User: The target is ribosomal protein S18-alanine N-acetyltransferase from Gemmatimonadota.

Target sequence: MAAAEGVAPATVRAMRPADLDAVMLIERRSFTAPWEESTFRGLMRRPSAALLVAEFEDELAGYSVMWFAADEGELGDIAVTPERRGTGVGRLLLRESIAVAVSRGTRALYLEVRETNEVARRLYATFGFAVVGVRKLYYTEPVEDAIVMKLALQDEVR

Starting minibinder: MEFDEDDIERRRWKMAIRMFDELFEEMEEIYREGPDDPEAEEEIEEIEKEMIEIMEMFFGRRFR

Folding the sequences together gives this model.
């Protein structure tokens, strides 16, 4: 019976300024050169950006950052707190991010991922992202190529 | 769908330009409302800071 309460799903919503302390804790644990808090704060003010958070039991479990121009979008950042990796939070966050991109009229959503990050690449592939290119030596610490993936969205109606 | 690195670079530039256009519109609105307002100067400074951060986000070296 108590386990039934544990089926309440994580939820995804727009990021708020009050989330930034928790976002920064995850960001610093996830990247060797994290963005600054002011970067997130500025992006939240951009109409062309969408920033989401995933919550579980009143704790922030992850976040995503997207930006858009014309009918294209880019998933610029996505992270899940280490304690919640492998529990479906990343998949939920990605699904909701794609829904936001669709609602914005996006026809193609792009991302870059480290060549060696097989877990993320498999996850993206399950949503229909396909490899479309490589950016040589794109990442640092360590230096590594980036795989560019694209998700085609939108119907073909005309 | 064909790989085209020029398209990847062009897309990144389009997204940066879109954000700069938004910030310039915001700056224009501030000036229209009252260029001599002390709060206007502070708002302009925040916008300039955002522009620098966008440049670093899109075109700085990847240190992540």
């Amino acid at each position: 019976m108590a386990a039934a309460e544990g089926v309440a799903p994580a939820t995804v919503r727009a990021m708020r300024p009050a989330d930034l302390d928790a976002v920064m804790l995850i960001e610093r644990r996830s990247f060797t050169a994290p963005w600054e808090e002011s970067t997130f704060r500025g992006l939240m003010r951009r109409p062309s950006a969408a920033l989401l958070v995933a919550e579980f039991e009143d704790e922030l479990a992850g976040y995503s950052v997207m930006w858009f121009a014309a009918d294209e979008g880019e998933l610029g950042d996505i992270a899940v707190t280490p304690e919640r990796r492998g529990t479906g939070v990343g998949r939920l966050l990605l699904r909701e991010s794609i829904a936001v991109a669709v609602s914005r009229g996006t026809r193609a959503l792009y991302l870059e991922v480290r060549e060696t990050n097989e877990v993320a690449r498999r996850l993206y592939a399950t949503f229909g992202f396909a490899v479309v290119g490589v950016r040589k030596l794109y990442y640092t610490e360590p230096v590594e190529d980036a795989i560019v993936m694209k998700l085609a969205l939108q119907d073909e109606v005309r | 769908m064909e790989f085209d690195e020029d398209d990847i670079e062009r897309r990144r530039w389009k997204m940066a330009i879109r954000m700069f256009d938004e910030l310039f519109e915001e700056m224009e609105e501030i000036y229209r409302e009252g260029p001599d307002d002390p709060e206007a100067e502070e708002e302009i400074e925040e916008i300039e800071k955002e522009m620098i951060e966008i440049m670093e986000m899109f075109f700085g070296r990847r240190f992540r």

Model: All structures and binding changes discussed here are computed predictions, not measurements.

User: What does R12H do in the binder?

Model: R12H improves the modelled interface and becomes the running best. In the binder's first helix, R12 forms salt bridges with target E74 and E112 and a hydrogen bond to Y138, but lies near the target's positive R135. H12 rests against E74 and hydrogen-bonds to it. Relief of charge repulsion may outweigh the lost bridges, including one from binder E9 to R135.

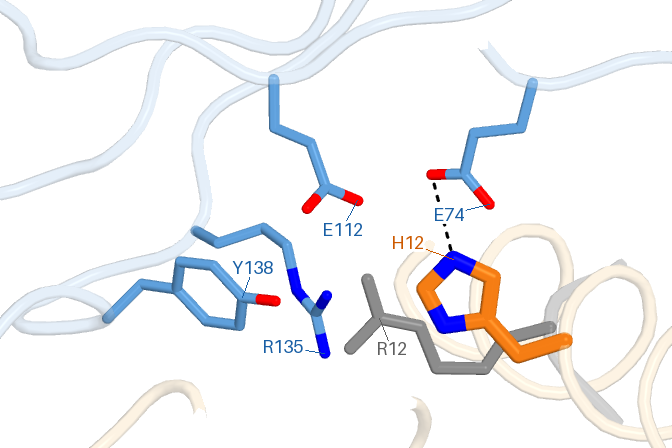
R12H is shown with the old side chain gray, the new one orange, and target E74, E112, R135 and Y138 blue. The close-ups each come from a single predicted structure, whose polar contacts are dashed; some don't hold up in repeat predictions, and the text doesn't count them.

User: How does E22D/E53V/R64H fare?

Model: It comes out far behind in the prediction. The shorter binder D22 keeps the salt bridge to target R46 but loses the hydrogen bonds to S48, while binder V53 trades a hydrogen bond to target S38 for contact with T39. These losses may outweigh the new bonds from binder H64 to target E27 and D77.

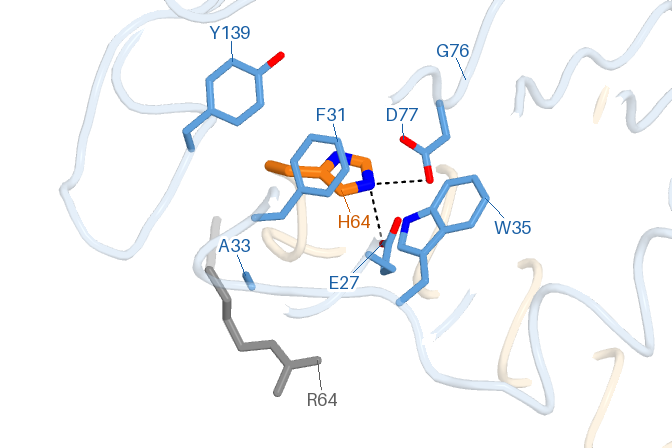
R64H appears near target E27, F31, W35 and D77, with the old binder overlaid on the new pose.

User: What about F3S/I8M/R11K?

Model: Predicted binding is reduced. Binder M8 adds contact with target Y110 and V148, and binder K11 pairs with target E72. However, binder S3 loses the phenylalanine's packing against target V132 and G133, plausibly removing a hydrophobic anchor.

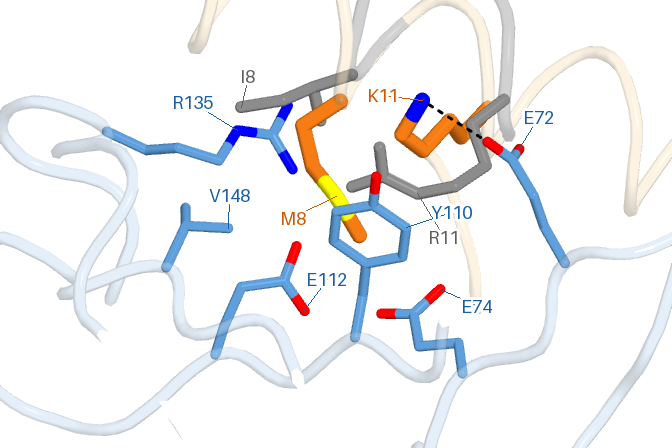
I8M and R11K are shown beside target E72, Y110, R135 and V148.

User: And E22L/R62Q/R64Y?

Model: The modelled interface deteriorates sharply, and the binder cannot be placed reliably. Leucine cannot reproduce binder E22's salt bridge to target R46 or its hydrogen bonds to S48. That may matter, though binder R62, which hydrogen-bonds to target Y138, is also replaced.

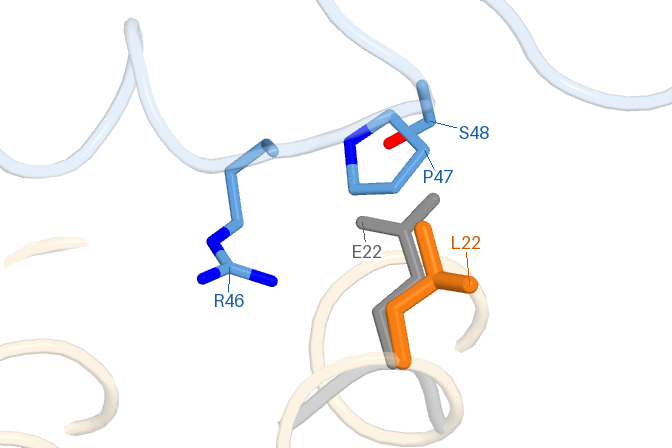
E22L is shown near target R46, P47 and S48, with the variant overlaid on the earlier pose.

User: What happens with I8R/R11K/K14E?

Model: Predicted binding is greatly reduced. Binder R8 gives up isoleucine's contact with target R135 and forms salt bridges with E72 and E74, and binder K11 also pairs with E72. Reversing the charge of binder K14 removes its own bridge to E72. The new pairs may not repay that loss and the cost of burying charges.

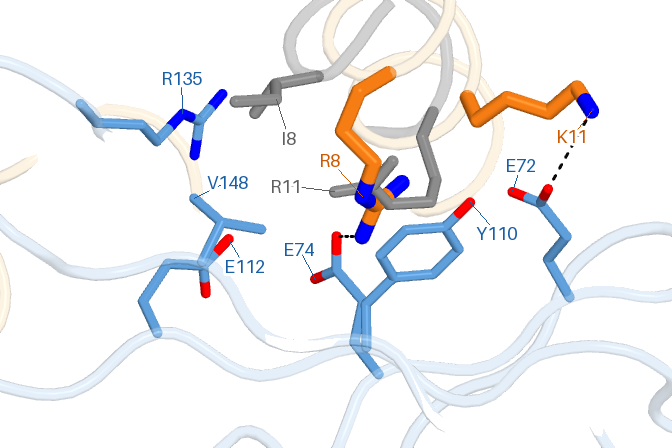
I8R and R11K are drawn with target E72, E74, Y110 and R135.

User: Does E2W change anything?

Model: Predicted binding is essentially unchanged, so the running best still carries only R12H. Binder E2 has no stable contact, whereas tryptophan lies along target V131 to V134. The added contacts do not explain why there is no gain.

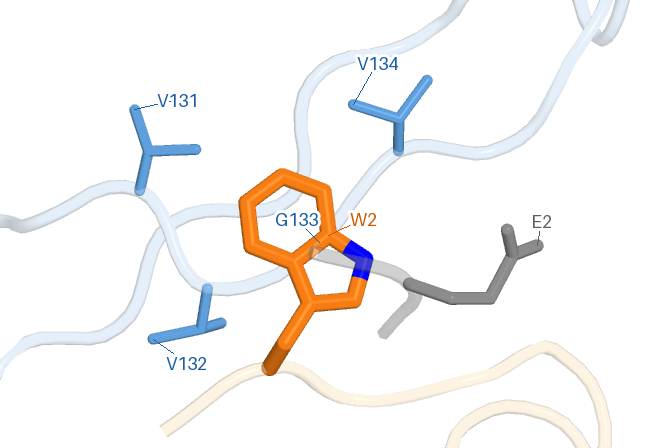
E2W appears beside target V131 to V134, with the old binder overlaid on the new pose.

User: How about R11Y/E22D?

Model: This variant falls far behind in the prediction, with too uncertain a placement to assign new contacts. It replaces binder R11, which lies against target E72 and Y110, and shortens binder E22. A second large setback involving E22D suggests that glutamate's reach toward target S48 matters, although neither variant isolates it.

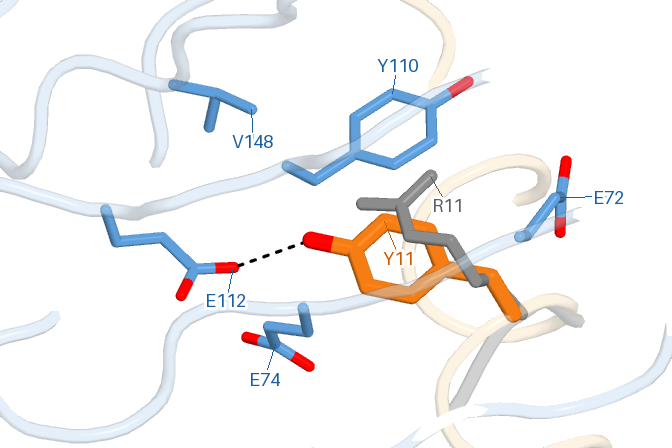
R11Y is shown with target E72, E74 and Y110.

User: What does F3V/E5Y/E50S give?

Model: It comes out about level in the prediction. Binder V3 shifts from target V132 and G133 to G133 and V134, and binder position 5 only grazes the target either way. In the second helix, binder S50 loses the salt bridges to target R45 and R46, suggesting that these are dispensable.

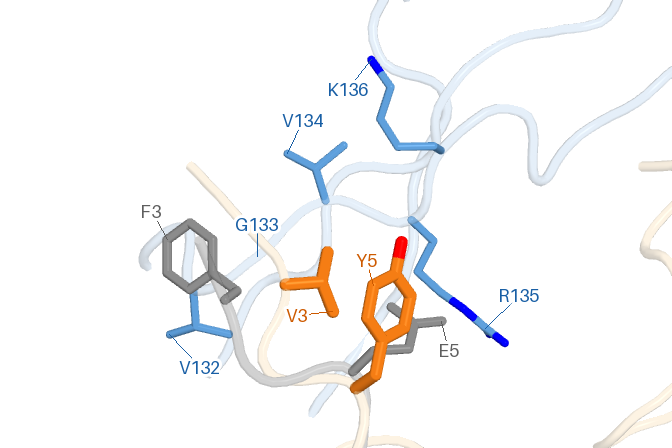
F3V and E5Y are drawn along target V132 to K136.

User: And R11L/M15R/E53R?

Model: Predicted binding drops steeply, and no dependable pose emerges. Binder M15 normally sits against target W67, E72, G73 and E74, where arginine might bury a charge beside the aromatic ring. Binder E53, which hydrogen-bonds to target S38, also reverses charge, so the cause remains uncertain.

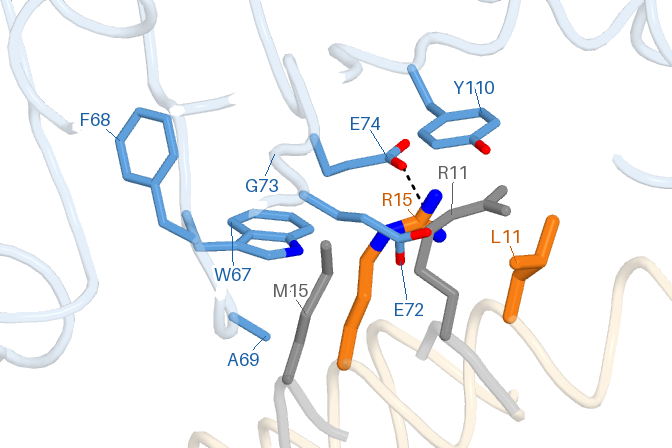
M15R and R11L appear with target W67, A69, E72, E74 and Y110.

User: What is the result of I8V/R11L?

Model: Predicted binding is improved, and both substitutions join R12H in the running best. Binder V8 still touches target R135, and binder L11 keeps the contacts with target E72 and Y110. Binder F3 gains packing against target Y110 and V148, plus a backbone hydrogen bond with V132. Smaller nonpolar side chains may let this end settle closer. The result also makes R11L a less likely cause of the previous setback.

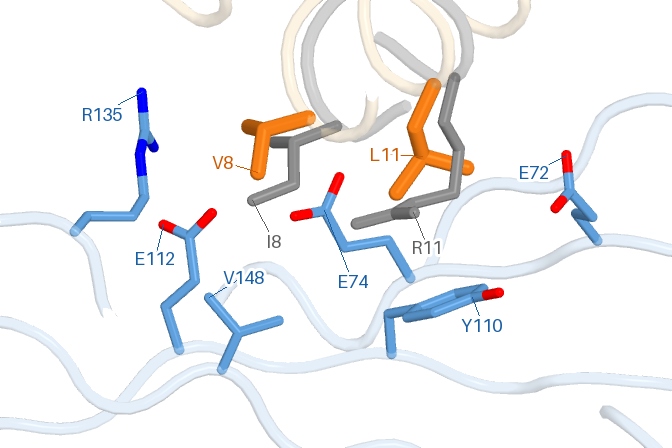
I8V and R11L are shown beside target E72, Y110, R135 and V148.

User: How does E2D/R62N/R64M compare?

Model: The modelled interface holds steady, and the running best stays. Binder position 2 skims target V132 before and after. Binder R62 and R64 only brush the target loop around P34 in the running best, so losing those contacts probably costs little.

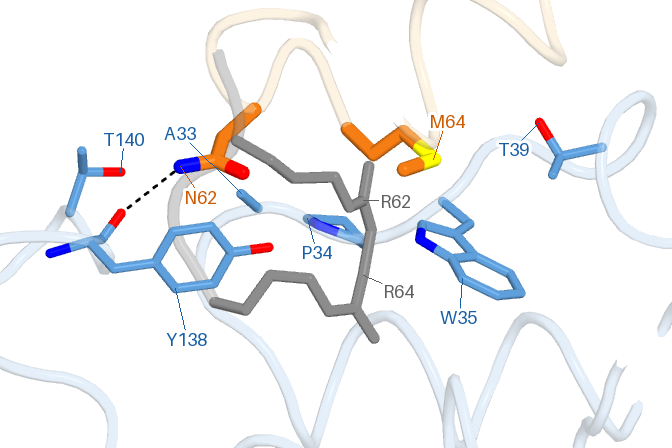
R62N and R64M appear near target A33, P34 and W35, with the old binder overlaid on the new pose.

User: What about E5Y/M19L/R64T?

Model: The modelled interface deteriorates. Binder Y5 loses the salt bridge that E5 now makes with target R135. Binder L19 keeps contact with target R46 but loses L43 and W67, and binder E22's bridge to R46 disappears. Any of these could contribute, while binder position 64 has little contact to lose.

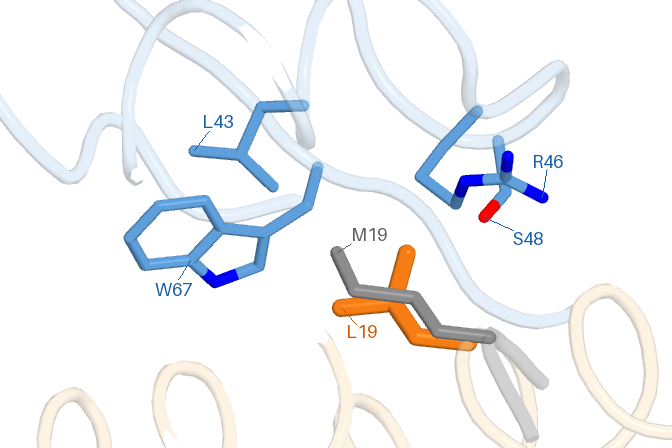
M19L is drawn with target L43, R46, S48 and W67.

User: What does M15F/R61N/R64H do?

Model: It comes out ahead in the prediction, and all three substitutions enter the running best. Binder F15 keeps methionine's contacts with target W67, F68, A69, E72 and G73 and adds E74. Where arginine hardly made contact, binder H64 hydrogen-bonds to target E27 and W35 and nestles against F31, P34 and D77. Binder N61 only grazes target T140. Both rings plausibly fit their sites better, but neither is tested alone, and R64H did not rescue the earlier E22D/E53V combination.

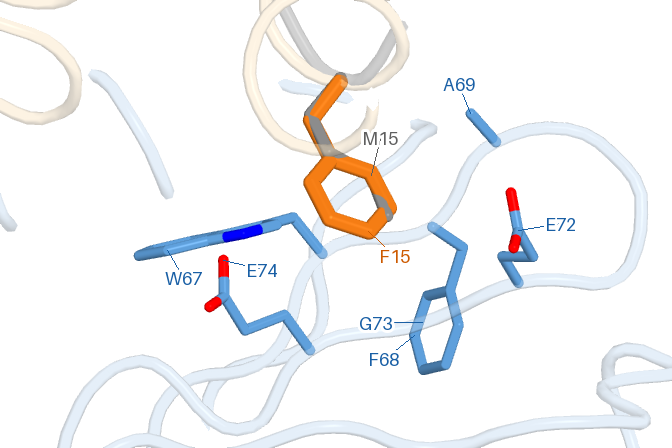
M15F is shown against target W67, F68, A69, E72, G73 and E74.

User: And F3L/M19L/E50F?

Model: Predicted binding stays about the same. Binder L3 preserves the backbone hydrogen bond to target V132, while binder L19 again loses target L43 and W67. Binder F50 exchanges salt bridges for packing against target T39, G42, L43 and R46. Gains and losses may cancel.

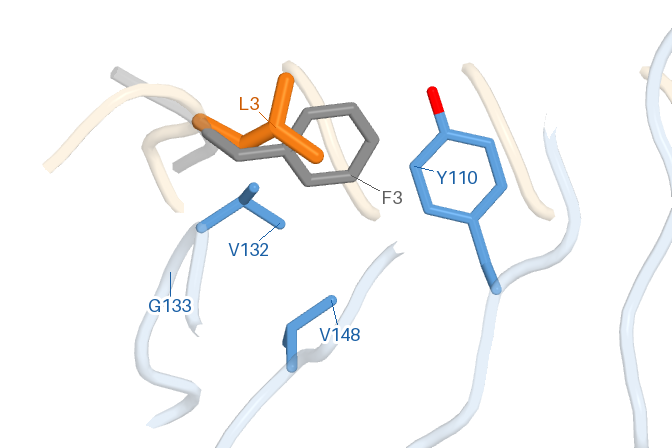
F3L appears beside target Y110, V132, G133 and V148.

User: How does E50F/M57I fare?

Model: It roughly ties with the running best in the prediction. Binder F50 makes the same exchange, and binder I57 keeps target W35 and W67 while swapping L43 for T39. This surface seems to accept alternative nonpolar packing without rewarding it.

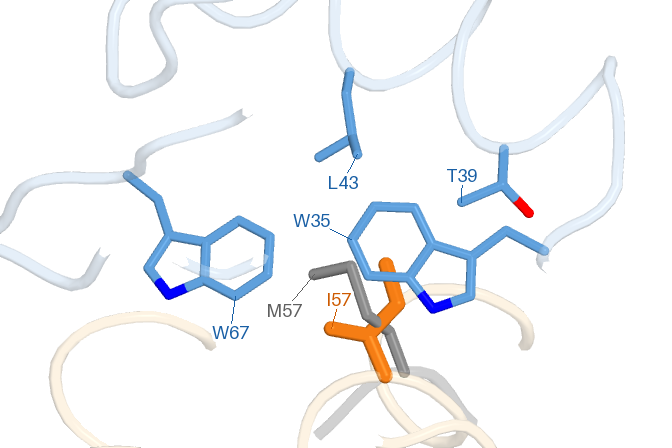
M57I is drawn with target W35, T39, L43 and W67.

User: What about M57I alone?

Model: Predicted binding is again about unchanged, so it is not kept. Binder I57 retains target L43 and W67 and touches T39 instead of W35. This suggests that E50F is also near neutral in the preceding pair.

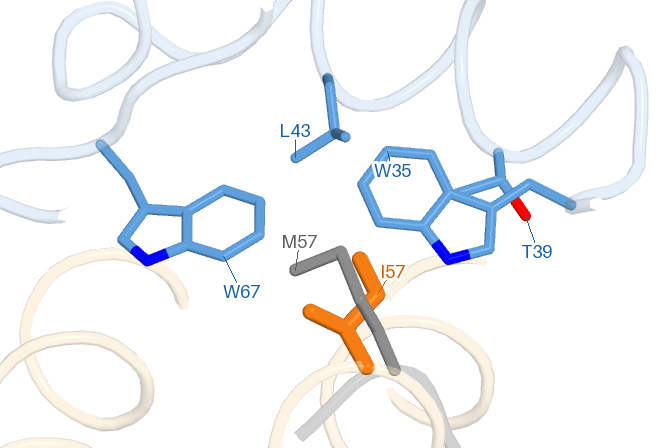
M57I alone is shown near target W35, T39, L43 and W67.

User: Which design is best overall, and what does this target want?

Model: The best carries I8V/R11L/R12H/M15F/R61N/R64H. It comes out far ahead of the start in the prediction, with a confidently modelled interface.

Final sequence: MEFDEDDVERLHWKFAIRMFDELFEEMEEIYREGPDDPEAEEEIEEIEKEMIEIMEMFFGNRFH

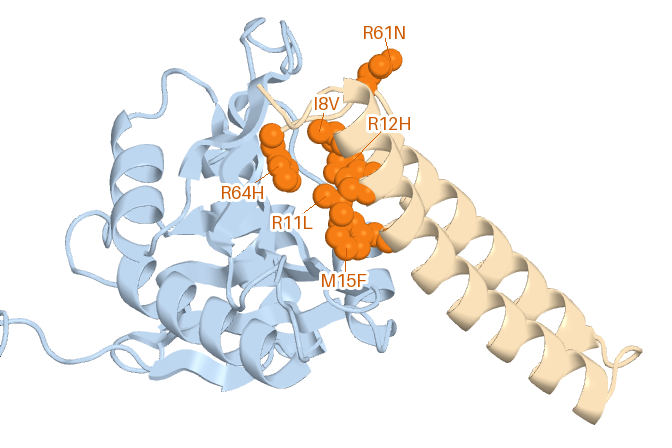
The final complex shows the target in pale blue, the binder in pale orange and the substituted side chains as orange spheres.

The predictions favor nonpolar binder side chains against the target's strands: a hydrophobic residue at 3 beside target V132, compact ones at 8 and 11 beside target R135 and Y110, and phenylalanine at 15 beside target W67. Binder M19, F58 and either methionine or isoleucine at 57 complete the packing around W67. Histidine is preferred to arginine at binder position 12, near target E74 and R135, and appears to suit position 64, beside target E27 and W35.

They also favor keeping binder E22, which reaches target R46 and S48. Every variant replacing it falls far behind, though always with other substitutions present. Binder E26 pairs with target R45 and R46 but is untested, while binder E50's charge seems optional. Combinations that put arginine at binder position 8 or 15, reverse binder K14's charge or reduce binder F3 to serine are disfavored, and extra contacts alone do not guarantee better predicted binding.